# A helical minibinder against a scorpion POP5-like protein

The starting design is a 68-residue minibinder with two helices and an acidic tail. Its target is the ribonuclease P/MRP protein subunit POP5-like from Centruroides. All structures and binding effects described here come from computation, not measurement.

Target sequence: MVRIKNRYFVTEISTLDKISETTCLPINGRNIFEAVKEVLQRFHGDYGLGSCIYGMTIKMFNPLTRLFILRVHRECHPFVASTLPFVNKINGLKVKLTVLHFAGTIRSCLKFVIVYDIKKLDELIKLCNDQHLTEEAKVIMKECQKQLTGDEDLQEET

Starting binder: QKEKYEKFIKALIKIIKKLLKLFKKPKDKEDKKIIKLIAMLITSIMNNLKRLIDRAADDDDDDDASSQ

Predicted structure:
Amino acid sequence: MVRIKNRYFVTEISTLDKISETTCLPINGRNIFEAVKEVLQRFHGDYGLGSCIYGMTIKMFNPLTRLFILRVHRECHPFVASTLPFVNKINGLKVKLTVLHFAGTIRSCLKFVIVYDIKKLDELIKLCNDQHLTEEAKVIMKECQKQLTGDEDLQEET
Amino acid sequence: QKEKYEKFIKALIKIIKKLLKLFKKPKDKEDKKIIKLIAMLITSIMNNLKRLIDRAADDDDDDDASSQ
């Protein structure tokens, strides 16, 4: 018999408030969990909540990049997938959730997050207005991305 | 595989060291804030890389177990 199978949502939190993109969100993983739980119960009742709650876990949250990874049991993932777009408030903060990646393993999610974070890093380095550093960082970041994604596609190679 | 990811971590540490040297005397508050954000982001990437290395086949499933 196969062990309990999980599904993972990599989800981005966008704010509608005046919180700068360069500011860490003033929330934590518990705040996110409770917000999802509330909407899950509202949309799918006690049955939907009861089906999902025991397998539902925030595996990662970065308040700077505003990504979190939500794990659920495979069988209940449709309840959660339909719930996430309707979460509009976390701990009093007005938000919009966007699922960026959905996977069956945490490994796939971590690869996605690393690629996303490297893109964010490139953007921040450009803001430093240091031509030399920016170019060196880009080269290293591109090599990191290729190794993590297994993407040797384009102009491989040898 | 672990050695490949370890090289990644070493490359990121080199970037952090260069950034710290470059910004040890930030000109204003905004530069200091950006440097802090960059350091936090690199730390996040390193932490996620470590999790990826430590869990090479450990997290349970994908759809393959049921569809194959």

The binder's first helix lies along the target from Asp130 to Gln147. Its second helix runs across the target's helical surface from Arg107 to Ile125 and also reaches Asn62 and Leu64. Each mutant is compared with the baseline, the best design up to that point.

## 1. A11G and A65F

The binder's Ala11, in the first helix, grazes the target's Ile140, while Ala65 in the tail has no lasting contact. The mutant ranks higher and becomes the baseline. Gly11 still only brushes Ile140 and Phe65 finds no stable partner, so the contacts explain neither the gain nor which edit supplies it.

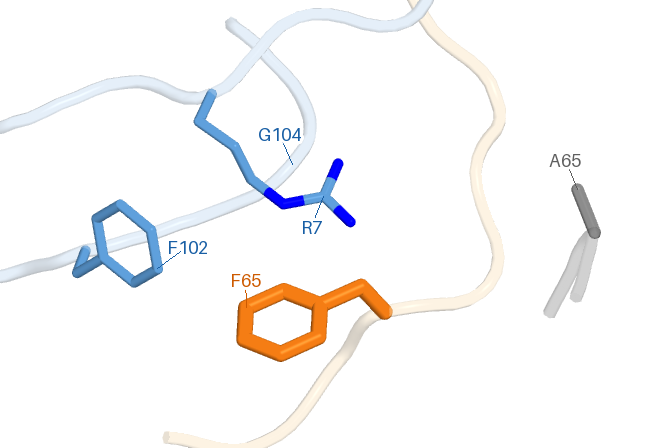
A65F near the target's Arg7, Phe102 and Gly104, with the old binder overlaid on the new pose, the old side chain gray, the new one orange and target residues blue. In every panel, a dashed line is a polar contact in that particular model; the description keeps to bonds found in a majority of the models.

## 2. D63N

This edit removes a negative charge from the binder's tail, where Asp63 skims the target's Arg3. The ranking is essentially unchanged, and the baseline stays. Asn63 skims the target's Arg71 instead, an exchange of marginal contacts that probably matters little.

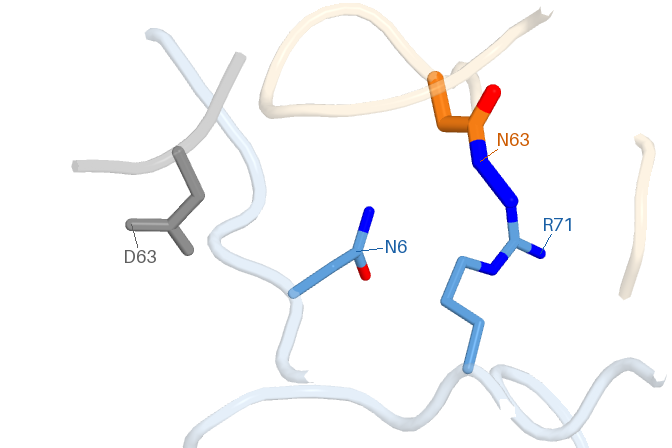
D63N with the target's Asn6 and Arg71, the old binder overlaid on the new pose.

## 3. L52R and F65L

In the binder's second helix, Leu52 packs against the target's Arg107, Leu110, Lys111 and Ile114. Phe65 has no regular partner. Together the edits rank far lower and are dropped.

Arg52 hydrogen-bonds to the backbone of the target's Arg107, but loses Ile114 and brings its positive charge close to that of Arg107. Leu65 remains unengaged. Position 52 is the likelier cause, though the pair does not isolate it.

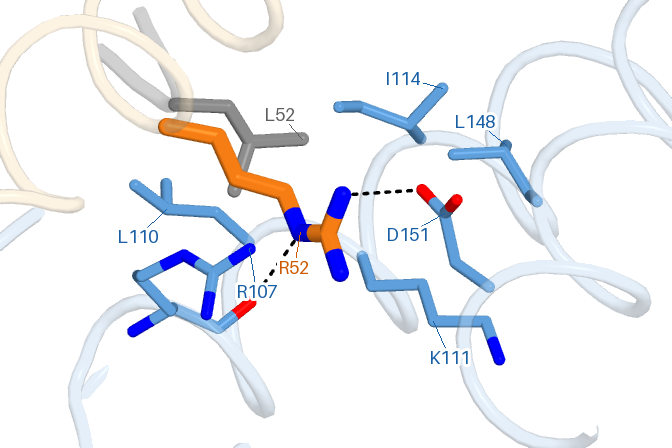
L52R among the target's Arg107, Leu110, Lys111 and Ile114.

## 4. L52Q

The same binder leucine, lying against the target's Arg107, Leu110, Lys111 and Ile114, now becomes a neutral glutamine. This mutant ranks far lower, so Leu52 stays.

Gln52 also bonds to the target's Arg107 backbone, while giving up Lys111 and Ile114. Charge repulsion is therefore not needed for a large loss. The long stems of arginine and lysine can help line a hydrophobic patch, and a hydrogen bond seems a poor substitute for covering this one.

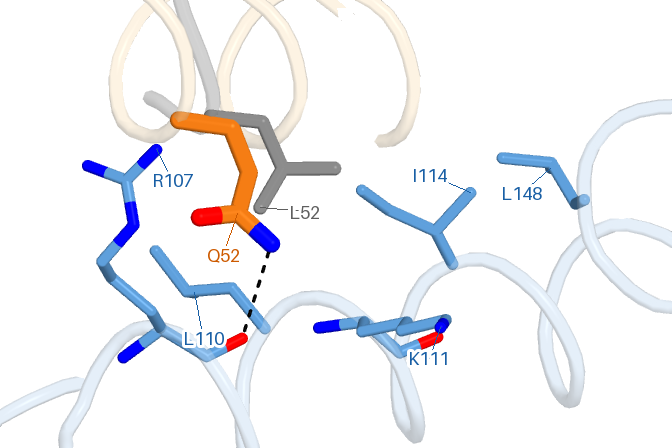
L52Q with the target's Arg107, Leu110, Lys111 and Ile114.

## 5. F8I

Phe8, early in the binder's first helix, rests on the target's Glu143, Cys144 and Gln147. Isoleucine here ranks higher, and F8I joins the baseline.

Ile8 keeps Glu143 and Cys144 but releases Gln147. Elsewhere, the binder's Lys7 reaches the target's Glu143, Ile15 reaches Ile125, and Lys27 bonds to the Cys128 backbone. Other contacts go, including the salt bridge from the binder's Lys18 to the target's Glu136. The smaller side chain may let the helix settle more comfortably.

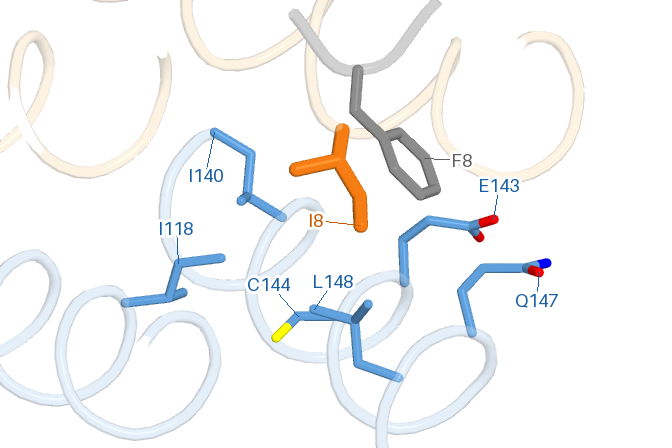
F8I with the target's Ile118, Ile140, Glu143, Cys144 and Gln147.

## 6. D63Q

In the current baseline, the binder's Asp63 lightly touches the target's Ile4 and Asn6. Glutamine leaves the ranking about level and is not adopted. It holds no persistent contact, which suggests that the aspartate contributes little.

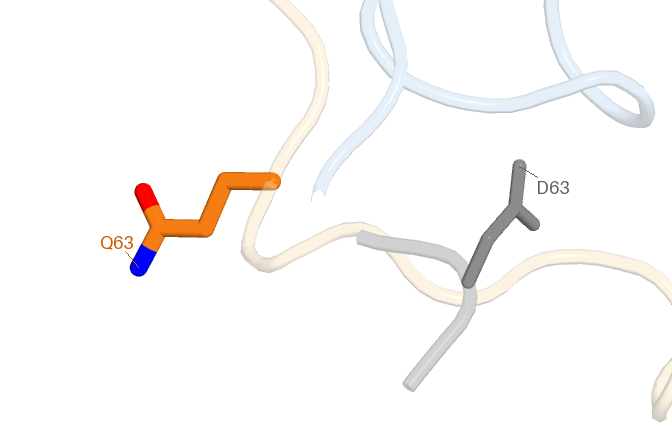
D63Q, the old binder overlaid on the new pose, with no target residue near enough to draw.

## 7. D63Q and S66F

The replacement of the binder's Asp63, loosely beside the target's Ile4 and Asn6, is paired with an edit at the unengaged Ser66. The mutant ranks alongside the baseline, which stands. Neither new side chain settles on the target, so the added aromatic ring apparently has nothing to offer.

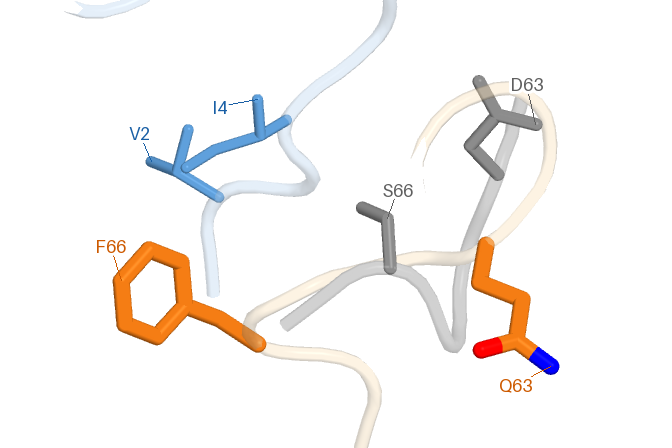
S66F and D63Q near the target's Val2 and Ile4, the old binder overlaid on the new pose.

## 8. K14R and I35L

The binder's Lys14, in the first helix, lies against the target's Glu136, and Ile35 in the second just reaches Cys128. No appreciable change in rank follows, and neither edit is kept.

Arg14 forms a salt bridge with Glu136, while Leu35 remains peripheral. Ion pairs near solvent often give little net benefit because water already stabilizes both charges, which may be the case here.

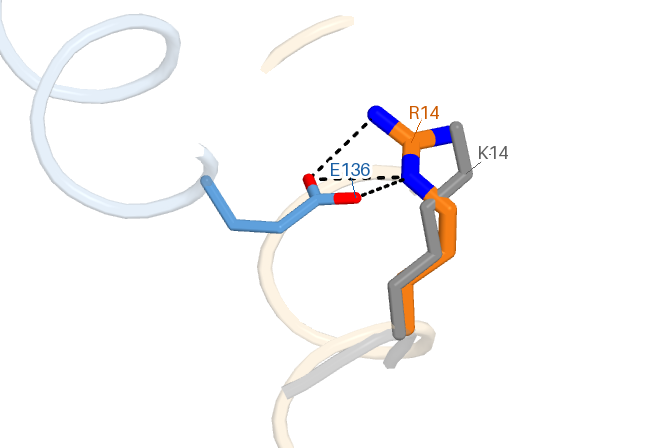
K14R beside the target's Glu136.

## 9. I15D, I35L and I38R

The binder's Ile15 packs against the target's Ile125, Leu133, Glu136 and Ile140. From the second helix, Ile38 meets the target's Leu124 and Ile125, and Ile35 grazes Cys128. The combination ranks far lower and is discarded.

The mutant has no reliably predicted placement, so its contacts cannot be read. I35L was tolerated in the preceding mutant, which points toward the new charges. Either could be costly to bury among these hydrophobic residues, but their effects cannot be separated.

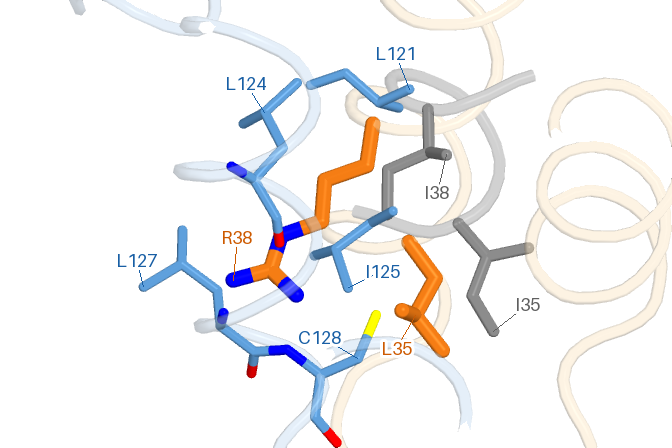
I38R and I35L near the target's Leu121, Leu124, Ile125 and Cys128, the mutant overlaid on the earlier design's pose.

## 10. K18R, I45M and N48I

Lys18 in the binder's first helix hydrogen-bonds to the target's His132 and lies against it and Leu133. In the second helix, Ile45 contacts the target's Asp117, Ile118 and Leu121, and Asn48 contacts Leu110 and Ile114. This mutant ranks higher, and all three edits enter the baseline.

Arg18 trades the hydrogen bond for a salt bridge with the target's Asp130. Met45 keeps the old partners and extends to Ile114, while Ile48 adds Met60 and replaces a polar amide in hydrophobic surroundings. Fuller nonpolar packing is a plausible reason for the gain, although no edit can be credited alone.

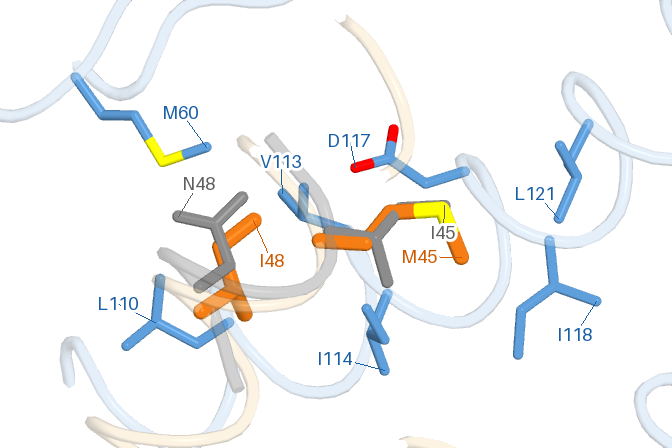
I45M and N48I against the target's Met60, Leu110, Ile114, Asp117, Ile118 and Leu121.

## 11. I42V

Ile42, midway along the binder's second helix, touches the target's Leu121. Shortening it makes no real difference to the rank, and isoleucine is retained. Val42 still reaches Leu121, so the extra carbon seems dispensable, even though the binder's Ile15 loses the target's Ile125.

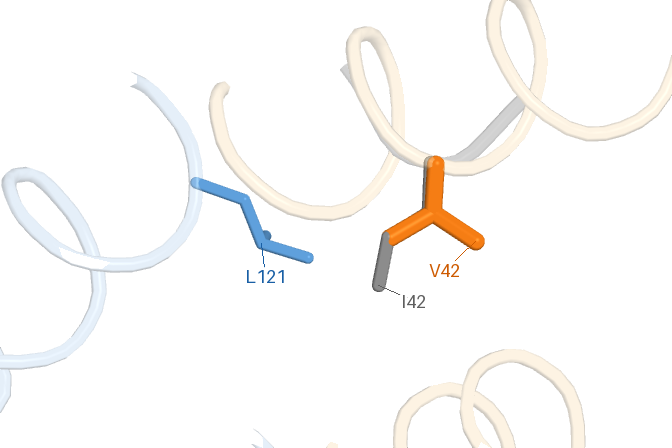
I42V beside the target's Leu121.

## 12. I15L and L52F

The binder's Ile15 sits among the target's Ile125, Leu133, Glu136 and Ile140. Leu52 rests on the target's Arg107, Leu110 and Lys111, with a backbone hydrogen bond to Arg107. Although both edits preserve hydrophobicity, the mutant ranks lower and is set aside.

Leu15 gains the target's Ala137 but leaves Ile125 and Leu133. Phe52 keeps the packing and adds the target's Leu148, but loses the hydrogen bond. Shape may matter at either position.

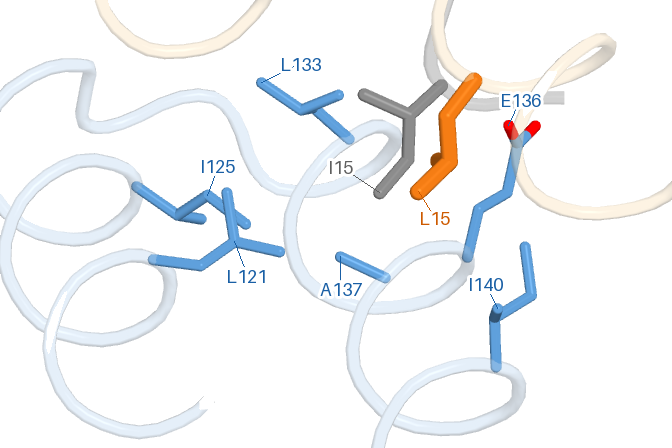
I15L among the target's Ile125, Leu133, Glu136, Ala137 and Ile140.

## 13. D63Q and S67V

Neither Asp63 nor Ser67 in the binder's tail has a consistent partner in this baseline. The pair ranks about the same and is not carried forward. Gln63 brushes the target's Arg3 and Ile4, and Val67 brushes Val2, contacts probably too slight to count.

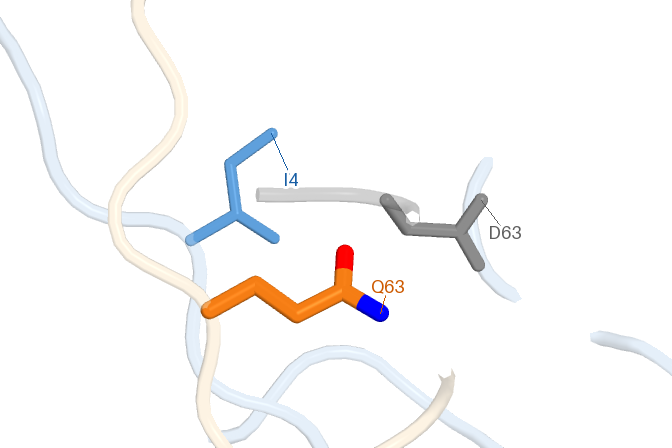
D63Q near the target's Ile4, the old binder overlaid on the new pose.

## 14. S66F

The binder's Ser66, still without a firm contact, is now edited alone. The rank holds steady, as does the baseline. Phe66 only grazes the target's Ile4 and His73, and a loose tail is unlikely to hold it there.

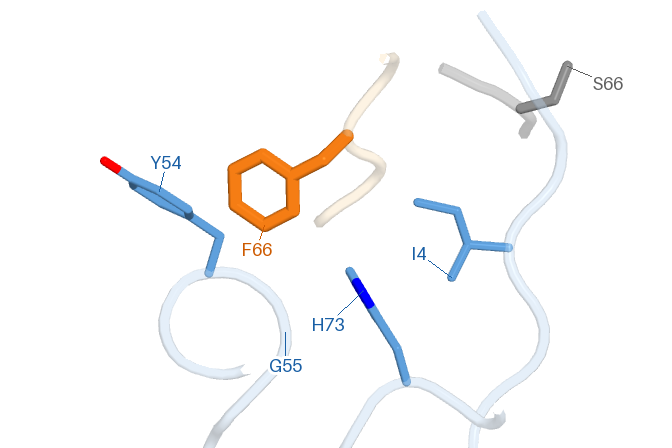
S66F near the target's Ile4, Tyr54, Gly55 and His73, the old binder overlaid on the new pose.

## 15. L19V and L52F

Leu19 in the binder's first helix contacts the target's Leu133, while Leu52 covers Arg107, Leu110 and Lys111. With both replaced, the design ranks lower, and the leucines stay.

Val19 maintains its contact, but Phe52 keeps only its packing against Arg107. The binder's nearby Ile48 and Arg51 lose the target's Met60 and Leu110, respectively. Both mutants carrying L52F fall below the baseline, suggesting that the ring fits less well than leucine, though it is never tested alone.

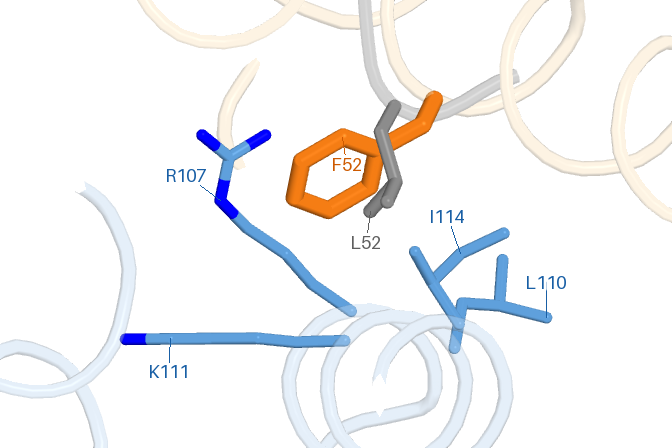
L52F with the target's Arg107, Leu110, Lys111 and Ile114.

## 16. K14R and D63Q

The binder's Lys14 leans on the target's Glu136, and Asp63 has no fixed partner. The mutant ranks roughly even with the baseline and is passed over. Arg14 again bridges to Glu136, Gln63 stays free, and the binder's Asp58 loses its salt bridge with the target's Arg107. These peripheral ion pairs may be weak or may offset each other.

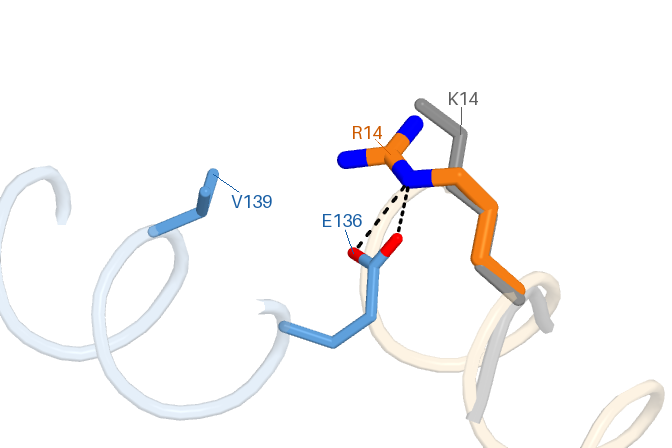
K14R with the target's Glu136 and Val139.

## 17. I15L, D31K and S66Y

The binder's Ile15 contacts the target's Ile125, Leu133, Glu136 and Ile140. Asp31, in the second helix, skims the target's Cys128, and Ser66 is unengaged. The result ranks lower, leaving the baseline in place.

Lys31 packs against the target's Cys128 and forms a salt bridge with Asp130, while Tyr66 finds no partner. Leu15 again loses Ile125 and Leu133, touching only Ala137 and Ile140. That recurring shift makes I15L the likeliest cause, without proving it.

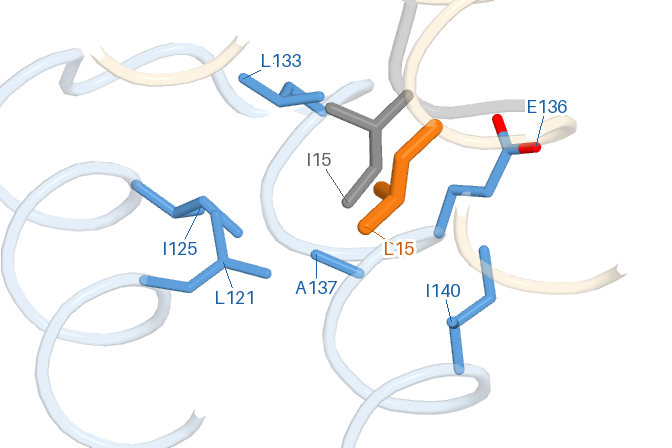
I15L with the target's Leu121, Ile125, Leu133, Ala137 and Ile140.

## The resulting design

The best design is mutant 10, which carries F8I, A11G, K18R, I45M, N48I and A65F. It ranks far higher than the start, and its interface is predicted with confidence.

Final binder: QKEKYEKIIKGLIKIIKRLLKLFKKPKDKEDKKIIKLIAMLITSMMNILKRLIDRAADDDDDDDFSSQ

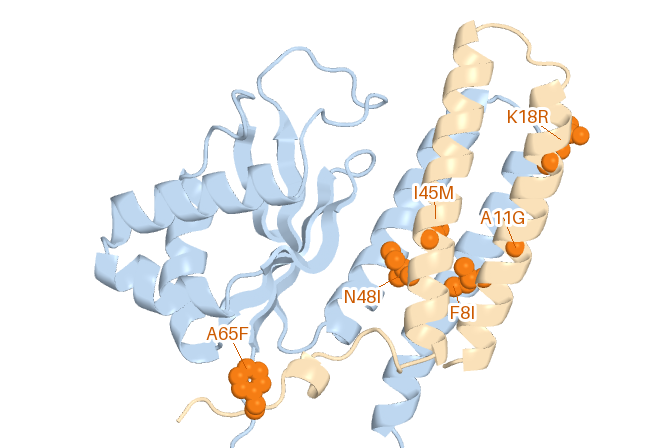
The whole final complex, with the target pale blue, the binder pale orange and the side chains that differ from the start as orange spheres.

## What this target wants from a binder

The predictions favor a continuous nonpolar face on the binder's second helix. Ile38, Leu41, position 42, Met45, Ile48 and Leu52 cover the target's stripe of Leu110, Ile114, Ile118, Leu121, Leu124 and Ile125. Leucine is preferred at 52, where glutamine is very costly and mutants with arginine or phenylalanine also rank lower. Position 42 accepts isoleucine or valine. Methionine at 45 and isoleucine at 48 are favored as a set with Arg18, which pairs with the target's Asp130.

On the binder's first helix, the predictions favor isoleucine over phenylalanine at 8, near the target's Glu143. They also appear to favor isoleucine over leucine at 15, where it spans the target's Ile125, Leu133 and Ile140.

The changes to avoid are polar side chains at binder position 52 and charges at 15 and 38, the latter tested only together. Extra salt bridges at the rim and edits at tail positions 63, 66 and 67 bring no clear predicted benefit.